Shaping a nanobody against an actinomycete calcium-binding protein

How does a binder grip a surface where oily side chains lie among polar and charged ones? It has to cover the hydrocarbon without stranding groups that would otherwise hydrogen-bond to water. That is the problem a nanobody (VHH) faces on this calcium-binding protein from Actinomycetes, at a site built from strands, loops and helical residues. All structures and binding effects described here come from computation, not measurement.

Target sequence: MTSLSDAELDALVEQAIVDAYDEREQHAAFHALLEEHLIMPFQTSVLGVQVTVTKIDTSPGGEIVGICTRGKHRQAIGILSLPLPTPRPVGAEWIDAYRHWAC

Starting nanobody: QVQLQESGGGLVQAGGSLRLSCTTSGFTISNNTLSWFRQAPGEEREFVGAINAFFEITDYADSVKGRFTISRDNAKNTFYLQMNSLKTEDTAVYYCAKVANLANYRYASGENYWGQGTQVTVSS

Predicted complex (target, then binder):
């Protein structure tokens, strides 16, 4: 069960963007928090196929992506679309905050 | 801003073929999963198929398997639905979408980013 209320997510978002004044800086702030706090690797699923998220990155358009691997194949996929496993990876609250901010 | 726009709909005789296009902007299509849905009058939107090209993963509704194929052109920010052996029951408004949550990609979630739709009419 996802655990955070809207008020708790608002507080995380405020913390993340306290020194970030435009959208580009705010994306970068979330990227830095995910890089610091999200424990990888973790498993997820793409169209019913299990893949492993090994790190995060930023797309050319500014979207935060998970670098997903399956065998020798690697693909960057938008982090917000990836289902989280149970139990959730440590630091996943920052994915929740990023989703909340992006809404 | 994420935008999707379908085109290529029209009137076609049963047994014929039609190719739909979905032109996108505001996101990198190679980093996302893209889908087609359709809606007949009085019905809910129904899953047609989805693609994630890099893992070479596709999934299709049973009713269209073997007849419909999804492809993409990352350089043009466009993906396609090739529809062959069309039947009158394929008549619908076809919608393309950027999948917001892969956990429920077969459902027409309100969280998805949707195009405005293109009409396909298959006459007998």
């Amino acid at each position: 069960m996802t655990s955070l209320s809207d008020a708790e997510l608002d507080a995380l978002v405020e913390q993340a963007i306290v020194d970030a004044y435009d959208e580009r800086e705010q994306h970068a702030a979330f990227h830095a928090l995910l890089e610091e706090h999200l424990i990888m690797p973790f498993q997820t699923s793409v169209l019913g196929v299990q893949v492993t998220v090994t790190k995060i990155d930023t797309s050319p358009g500014g979207e935060i992506v998970g670098i997903c691997t399956r065998g020798k194949h690697r693909q960057a996929i938008g982090i917000l679309s990836l289902p989280l496993p149970t139990p959730r990876p440590v630091g996943a609250e920052w994915i929740d905050a990023y989703r909340h901010w992006a809404c | 801003q994420v935008q999707l726009q379908e085109s290529g709909g029209g009137l076609v005789q049963a047994g014929g073929s039609l190719r739909l296009s979905c032109t996108t902007s505001g996101f990198t299509i190679s980093n996302n999963t893209l889908s087609w849905f359709r809606q007949a009058p009085g019905e809910e939107r129904e899953f047609v198929g989805a693609i994630n090209a890099f893992f070479e993963i596709t999934d299709y509704a049973d009713s269209v398997k073997g007849r419909f194929t999804i492809s993409r052109d990352n350089a043009k920010n466009t993906f396609y639905l090739q529809m062959n052996s069309l039947k009158t029951e394929d008549t619908a408004v076809y919608y393309c979408a950027k999948v917001a949550n892969l956990a429920n990609y077969r459902y027409a979630s309100g969280e998805n980013y949707w195009g405005q739709g293109t009409q396909v009419t298959v006459s007998s």

Numbering is sequential along each chain and follows no antibody scheme. In the starting model, the binder's CDR2 loop lies against the target's strands, with Phe55 reaching from target Val46 and Val51 to Gln75 and Ile77. CDR3 meets target Ser81 and Pro83, and all three CDRs touch target Leu47. Each design below makes one or more swaps in the incumbent, the best design so far, and is compared with it.

1. What happens when the starting nanobody takes N52D/F55L/N101D? Predicted binding is sharply reduced. In the incumbent, Asn52 rests on target Val46 and hydrogen-bonds to Gln75, binder Phe55 spreads across the strands, and binder Asn101 grazes target Ser81. The new design cannot be placed reliably, so its contacts are unknown. Losing the ring or bringing negative charge to the interface could each be costly, but the swaps cannot be judged separately.

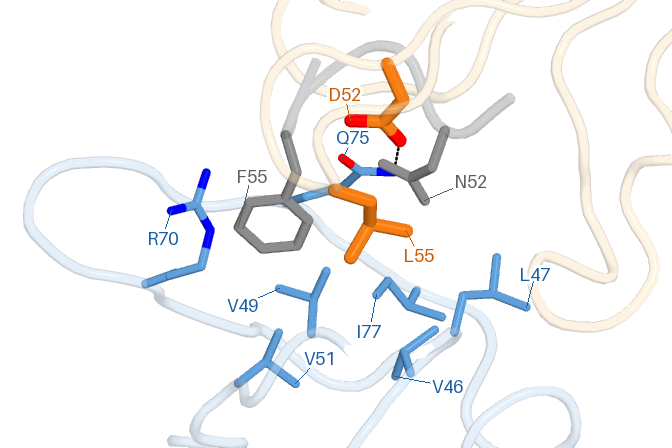
Binder swaps F55L and N52D near target Val46, Val51, Arg70 and Gln75, with old side chains gray, new ones orange and target residues blue. Here and below, any dashes link polar atoms that lie close in one sampled model; the description keeps to bonds found in a majority of the models.

2. How does Y105R in CDR3 fare? This single swap greatly reduces predicted binding. Binder Tyr105 lies against target Leu47, and with arginine there the model finds no dependable binding position. A leucine offers nothing to a positive charge, so the aromatic face is probably the better partner.

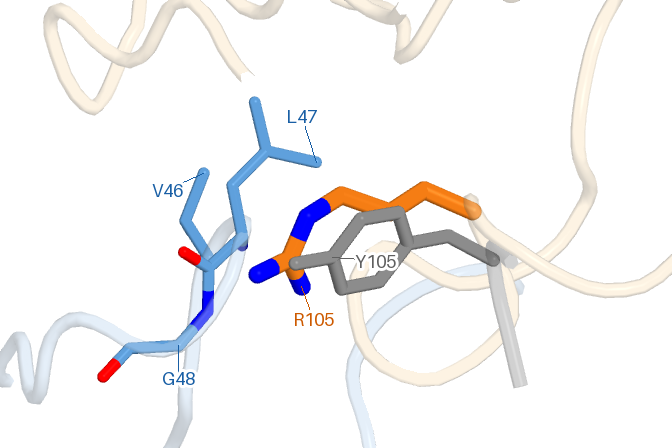
Y105R laid onto the incumbent's pose, beside target Val46, Leu47 and Gly48.

3. What does N52D/F54L/L102V do? Predicted binding falls steeply. Besides altering Asn52, the design replaces Phe54, which covers target Arg74 and Gln75, and Leu102, which touches target Ser81 and Pro83 and pairs its backbone with that of Ser81. No trustworthy complex emerges. Smaller hydrophobic side chains may cover too little, though the aspartate shared with design 1 is also a suspect.

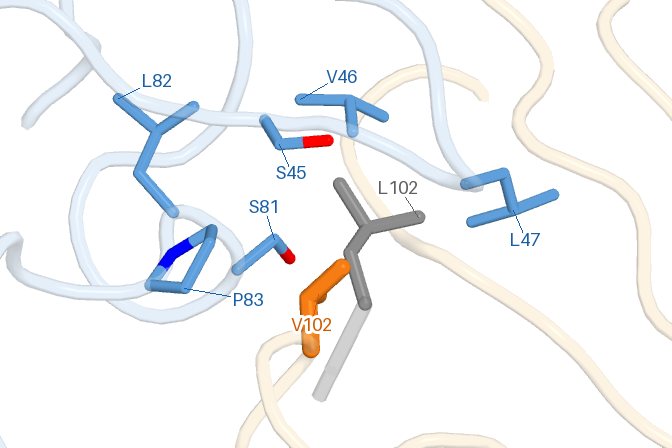
L102V with target Val46, Leu47, Ser81 and Pro83 nearby.

4. Can an aliphatic side chain stand in for the ring, as in Y105I? Predicted binding is reduced, though less than with arginine. The incumbent's Tyr105 leans on target Leu47, while the isoleucine design has no clear placement. Staying hydrophobic seems to limit the damage, but a short, branched side chain may lack the reach of tyrosine.

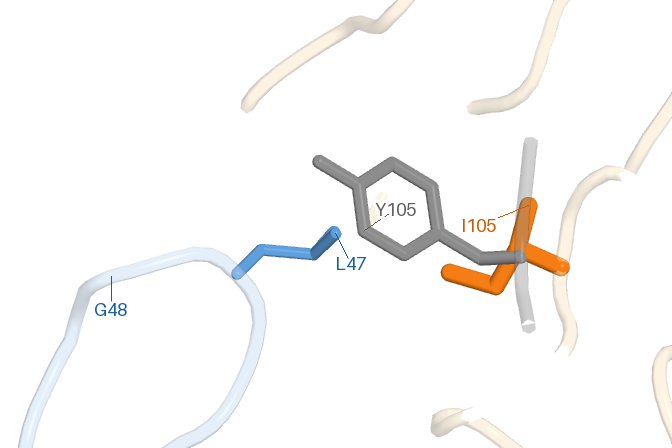
Y105I next to target Leu47 and Gly48.

5. Where does N52L/F55H/Y105W lead? It brings a large drop in predicted binding, and the modelled complex is too uncertain to read. Leucine cannot reproduce the side-chain hydrogen bond from binder Asn52 to target Gln75. Histidine puts a more polar ring where phenylalanine meets the target's valines, and tryptophan needs more room beside target Leu47. Any of these might contribute.

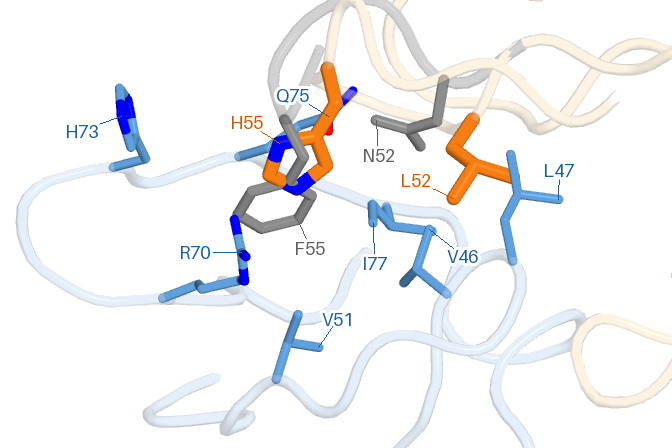
F55H and N52L laid onto the incumbent's pose, among target Val46, Val51, His73 and Gln75.

6. What follows from A50E in CDR2? Predicted binding is heavily reduced. The methyl group of binder Ala50 sits against target Leu47, and the glutamate design settles into no reliable position. The likely trouble is a longer, charged side chain in a close, nonpolar contact, although size and charge cannot be told apart here.

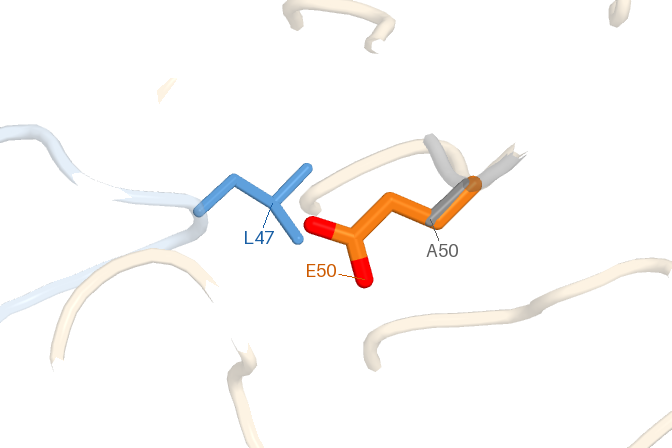
A50E laid onto the incumbent's pose, beside target Leu47.

7. How about N32Y/A100D/Y105M? The result is much weaker predicted binding. In the incumbent, Asn32 has no lasting contact, Ala100 brushes target Leu80 and Ser81, and Tyr105 covers target Leu47. The new contacts cannot be established. Losing Tyr105 would fit designs 2 and 4, but the added bulk and charge elsewhere may also matter.

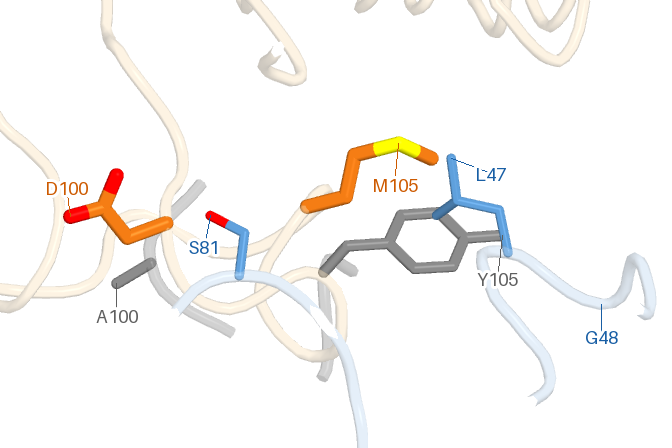
Y105M and A100D with target Leu47, Gly48 and Ser81.

8. Does Y107R, further along CDR3, make a difference? Predicted binding is improved, and this design becomes the incumbent. Neither the old tyrosine nor the new arginine keeps a steady hold on the target, so contacts do not explain the gain. An effect on the loop's shape is one possibility. Arg107 is carried forward.

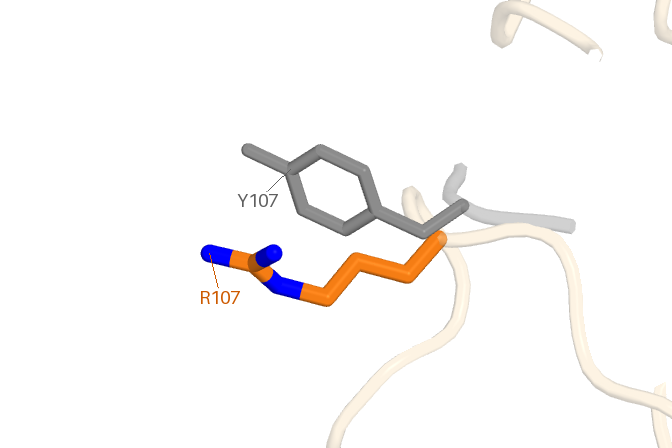
Y107R on the binder, with no target residue close enough to be drawn.

9. What comes of adding F54M/N101S/A103E? Predicted binding is greatly improved, and all three swaps enter the incumbent. Binder Met54 stays on target Gln75, gives up the ring's contact with Arg74 and makes a backbone hydrogen bond to His73. Binder Ser101 only skims target Leu80 and Ser81, while Glu103 rests on target Pro83 as alanine did. Elsewhere in the binder, Ile57 reaches target Arg70, Leu102 reaches target Ile77, and Ala100 gains a backbone hydrogen bond to target Ser81. This suggests that both loops seat more closely, though no single swap can take the credit.

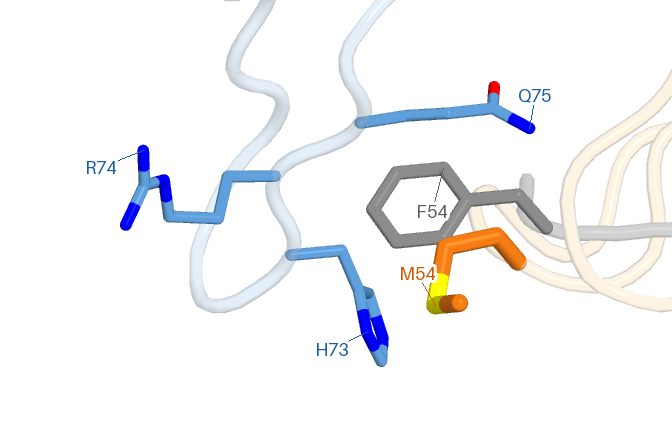
F54M beside target His73, Arg74 and Gln75.

10. How does CDR3 respond to S101D/A108P/N112D? Predicted binding is essentially unchanged, so the incumbent stays. Binder Asp101 grazes target Ser81 much as serine does, and positions 108 and 112 have no steady contact before or after. Binder Leu102 loses its contact with target Val46 at no evident net cost. These peripheral positions appear tolerant, at least in this combination.

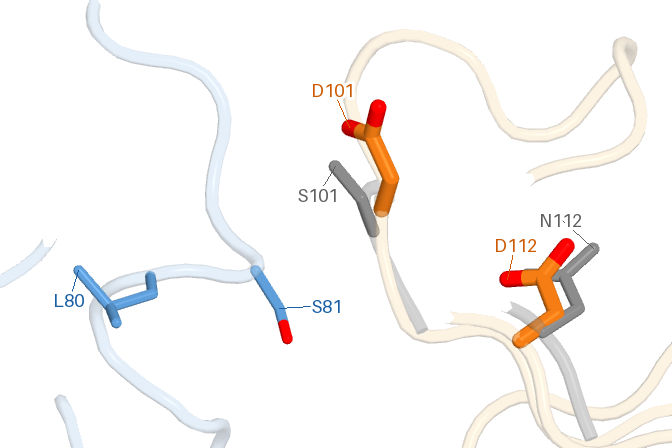
S101D and N112D, shown with target Leu80 and Ser81.

11. What is the effect of A100V? It leaves predicted binding about where it was, and the swap is not kept. Alanine and valine at this binder position both make a backbone hydrogen bond to target Ser81. Such a bond needs no particular side chain, and the extra carbons find no new partner.

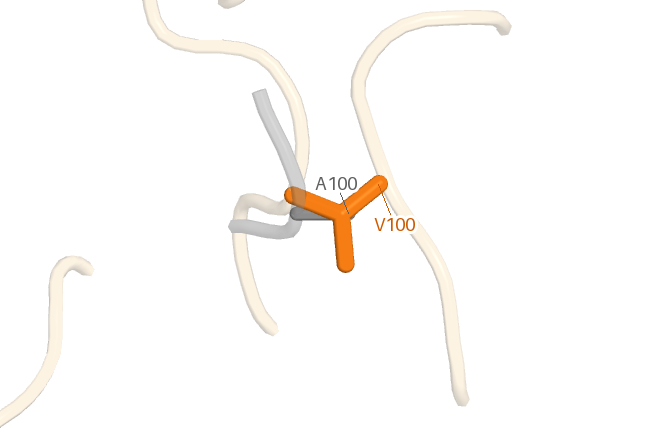
A100V on the binder, with no target residue near enough to be drawn.

12. And A53V/E103M? Predicted binding improves, making this the new incumbent. Binder position 53 has no steady contact as either alanine or valine. Binder Met103 keeps the contact with target Pro83 and pairs its backbone with that of Ser81, to which binder Leu102 also gains a backbone hydrogen bond. Meanwhile the binder loses backbone hydrogen bonds from Asn31, Met54 and Ala100 to target Gln75, His73 and Ser81, respectively. Methionine plausibly suits the nonpolar proline ring better than glutamate does, but Val53 may help indirectly.

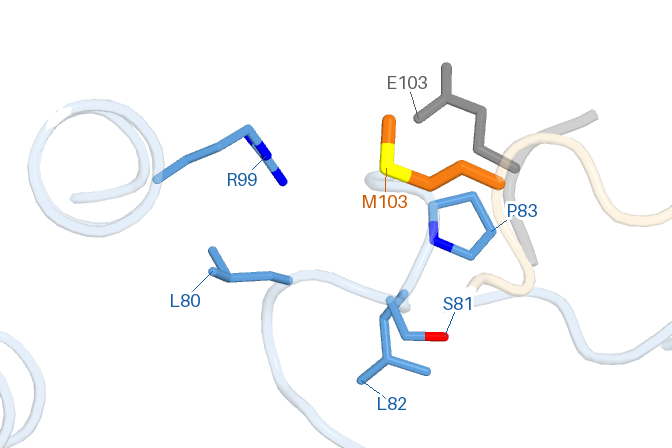
E103M near target Ser81, Leu82, Pro83 and Arg99.

13. What does L102P do in the middle of CDR3? Predicted binding is reduced. Binder Leu102 lies against target Val46 and Ile77 and hydrogen-bonds through its backbone to Ser81, whereas proline only brushes Ile77 and Ser81. Proline is shorter, has no amide hydrogen and restricts the backbone, which could explain losing both kinds of contact. A new contact between binder Asn52 and target Leu47 does not compensate.

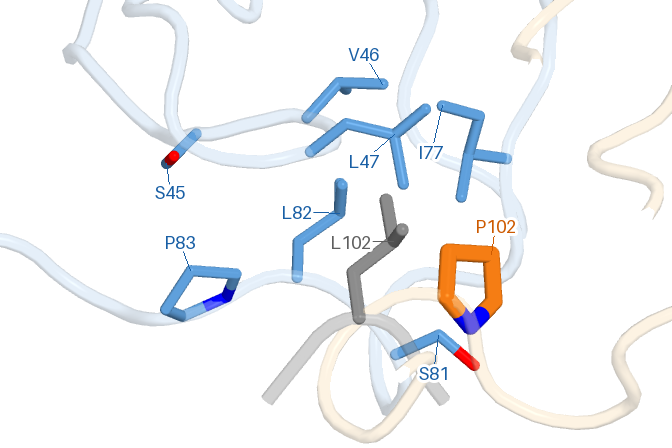
L102P among target Val46, Ile77, Ser81 and Pro83.

14. Does removing a charge with D59N matter? Predicted binding holds roughly level, and the incumbent keeps Asp59. That aspartate hardly meets target Leu47, while asparagine settles against it and hydrogen-bonds to its backbone. An added contact need not be a net gain, perhaps because polar groups must give up water to make it.

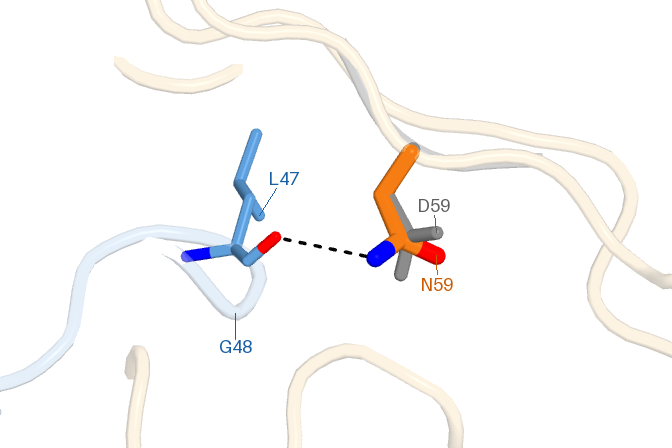
D59N beside target Leu47 and Gly48.

15. How do the branched side chains of L102I/Y105V perform? Together they reduce predicted binding. Binder Ile102 still touches target Val46 and Ile77 and adds Pro83, binder Val105 still meets target Leu47, and binder Met103 gains target Leu82. However, positions 102 and 103 both lose their backbone-to-backbone pairing with target Ser81, although Ile102 retains another hydrogen bond to it. Branching next to the backbone may distort the loop, or the missing tyrosine ring may be responsible, as design 4 suggests.

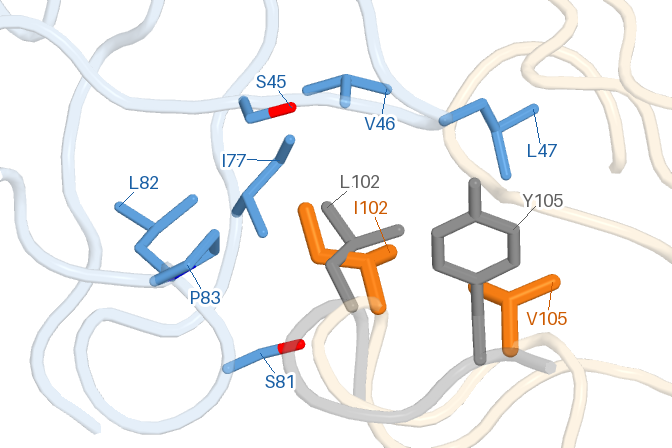
L102I and Y105V with target Val46, Leu47, Ile77, Ser81 and Pro83.

16. What if the swap at position 59 is D59W? Predicted binding is severely reduced. Like aspartate, the binder's tryptophan makes only glancing contact with target Leu47, and binder Leu102 loses a backbone hydrogen bond to target Ser81. These changes hardly explain so large an effect. Since asparagine is tolerated here, bulk is a likelier cause than loss of charge.

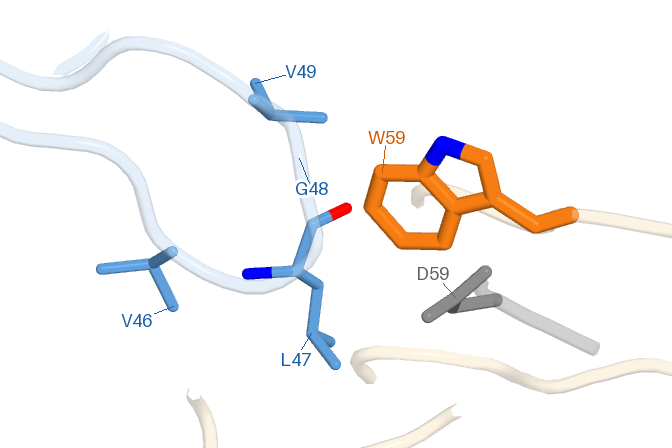
D59W near target Val46, Leu47, Gly48 and Val49.

17. How does T33F/N52T/M54S compare with the incumbent? Its predicted binding is far lower. Binder position 33 moves from target Leu47 to Val46 and Ile77, while position 52 moves from target Val46 to Leu47 and loses its hydrogen bond to Gln75. Binder Ser54 makes backbone hydrogen bonds to target His73 and Gln75, and CDR1 gains others to target Gln75 and Gly78. Yet binder Ile57 comes off target Val46 and Arg70, and binder Leu102 off target Ile77. The new ring may displace packing that the added hydrogen bonds cannot replace, though no swap is isolated.

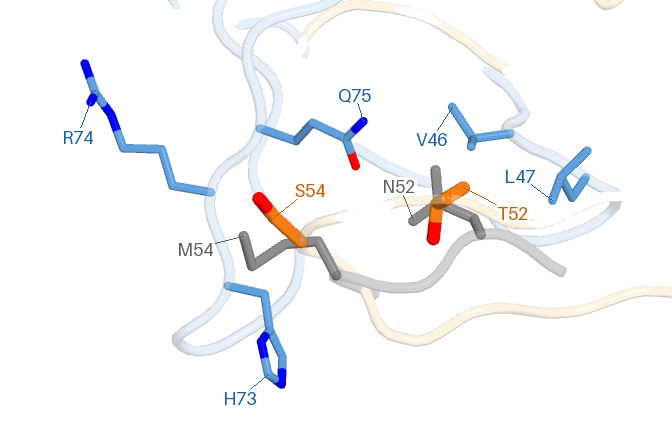
M54S and N52T with target Val46, Leu47, His73 and Gln75.

18. What does F55L do by itself? Predicted binding is reduced. Binder Leu55 keeps the backbone hydrogen bond to target Arg70 and still touches Val46, Cys68, His73, Arg74 and Gln75, but it loses the ring's packing against Val51, Thr69 and Arg70. New contacts from binder Asn31 and Glu56 do not make up the difference. This spot seems to reward the breadth of phenylalanine as well as its hydrophobicity.

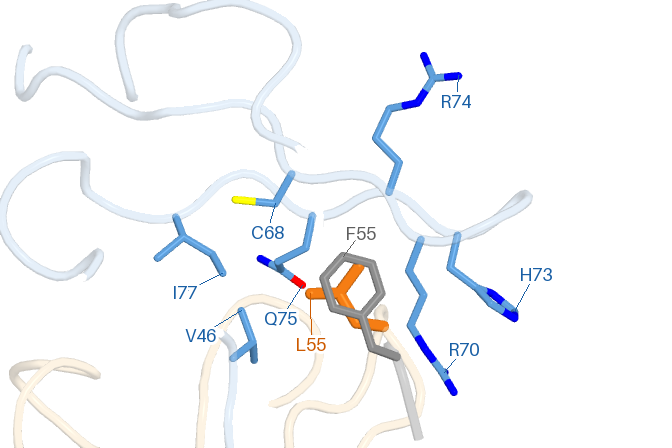
F55L among target Val46, Cys68, Arg70, His73 and Gln75.

19. What is the outcome of F55T/L102A? Predicted binding drops sharply. In the incumbent, Phe55 spans the target's strands and Leu102 covers target Val46 and Ile77. With both shortened, the model gives no credible placement. This agrees with designs 13 and 18 in suggesting that these residues anchor the two loops, although their shares of the loss are unknown.

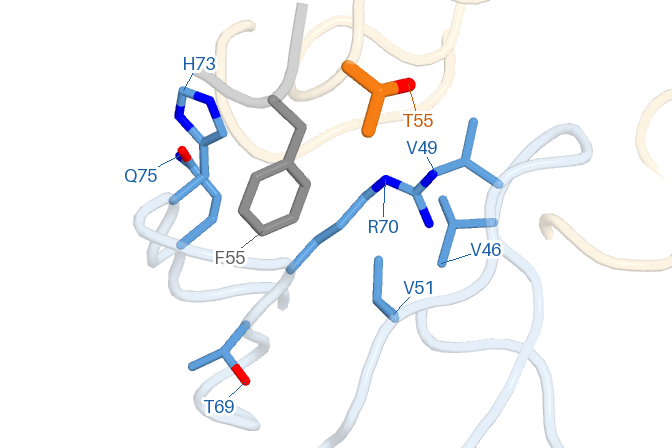
F55T near target Val46, Val51, Thr69, Arg70 and Gln75.

The best design overall is design 12, which carries A53V/F54M/N101S/A103M/Y107R relative to the start. Its predicted binding is greatly improved over the starting nanobody's, and its interface is modelled with confidence.

Final sequence: QVQLQESGGGLVQAGGSLRLSCTTSGFTISNNTLSWFRQAPGEEREFVGAINVMFEITDYADSVKGRFTISRDNAKNTFYLQMNSLKTEDTAVYYCAKVASLMNYRRASGENYWGQGTQVTVSS

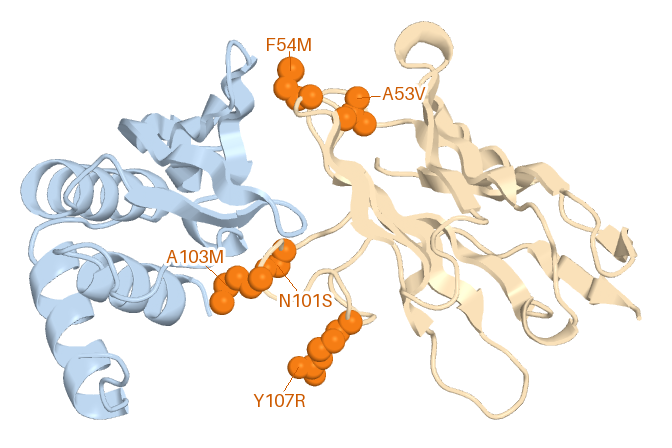
The whole final complex, with the target pale blue, the binder pale orange and the side chains that differ from the start as orange spheres.

So what does this target want from a binder? The predictions favor hydrophobic cover over target Val46, Leu47 and Ile77, bordered by hydrogen bonds to Gln75 and Ser81. In CDR2, that means a broad aromatic Phe55 across the strands, supported by nonpolar Ile57 and a small Ala50. Binder Asn52 and Met54 attend to target Gln75, although neither is tested alone. In CDR3, the predictions favor Leu102 and Met103, whose side chains cover nonpolar surface while their backbones pair with target Ser81, and the ring of Tyr105 against target Leu47. Binder Arg107 is also favored, for reasons the contacts do not reveal.

The predictions argue against charged side chains at binder positions 50 and 105, smaller ones at 55 and 105, proline at 102 and a bulky residue at 59. They also favor preserving the central packing and backbone pairing over collecting extra hydrogen bonds around the edge.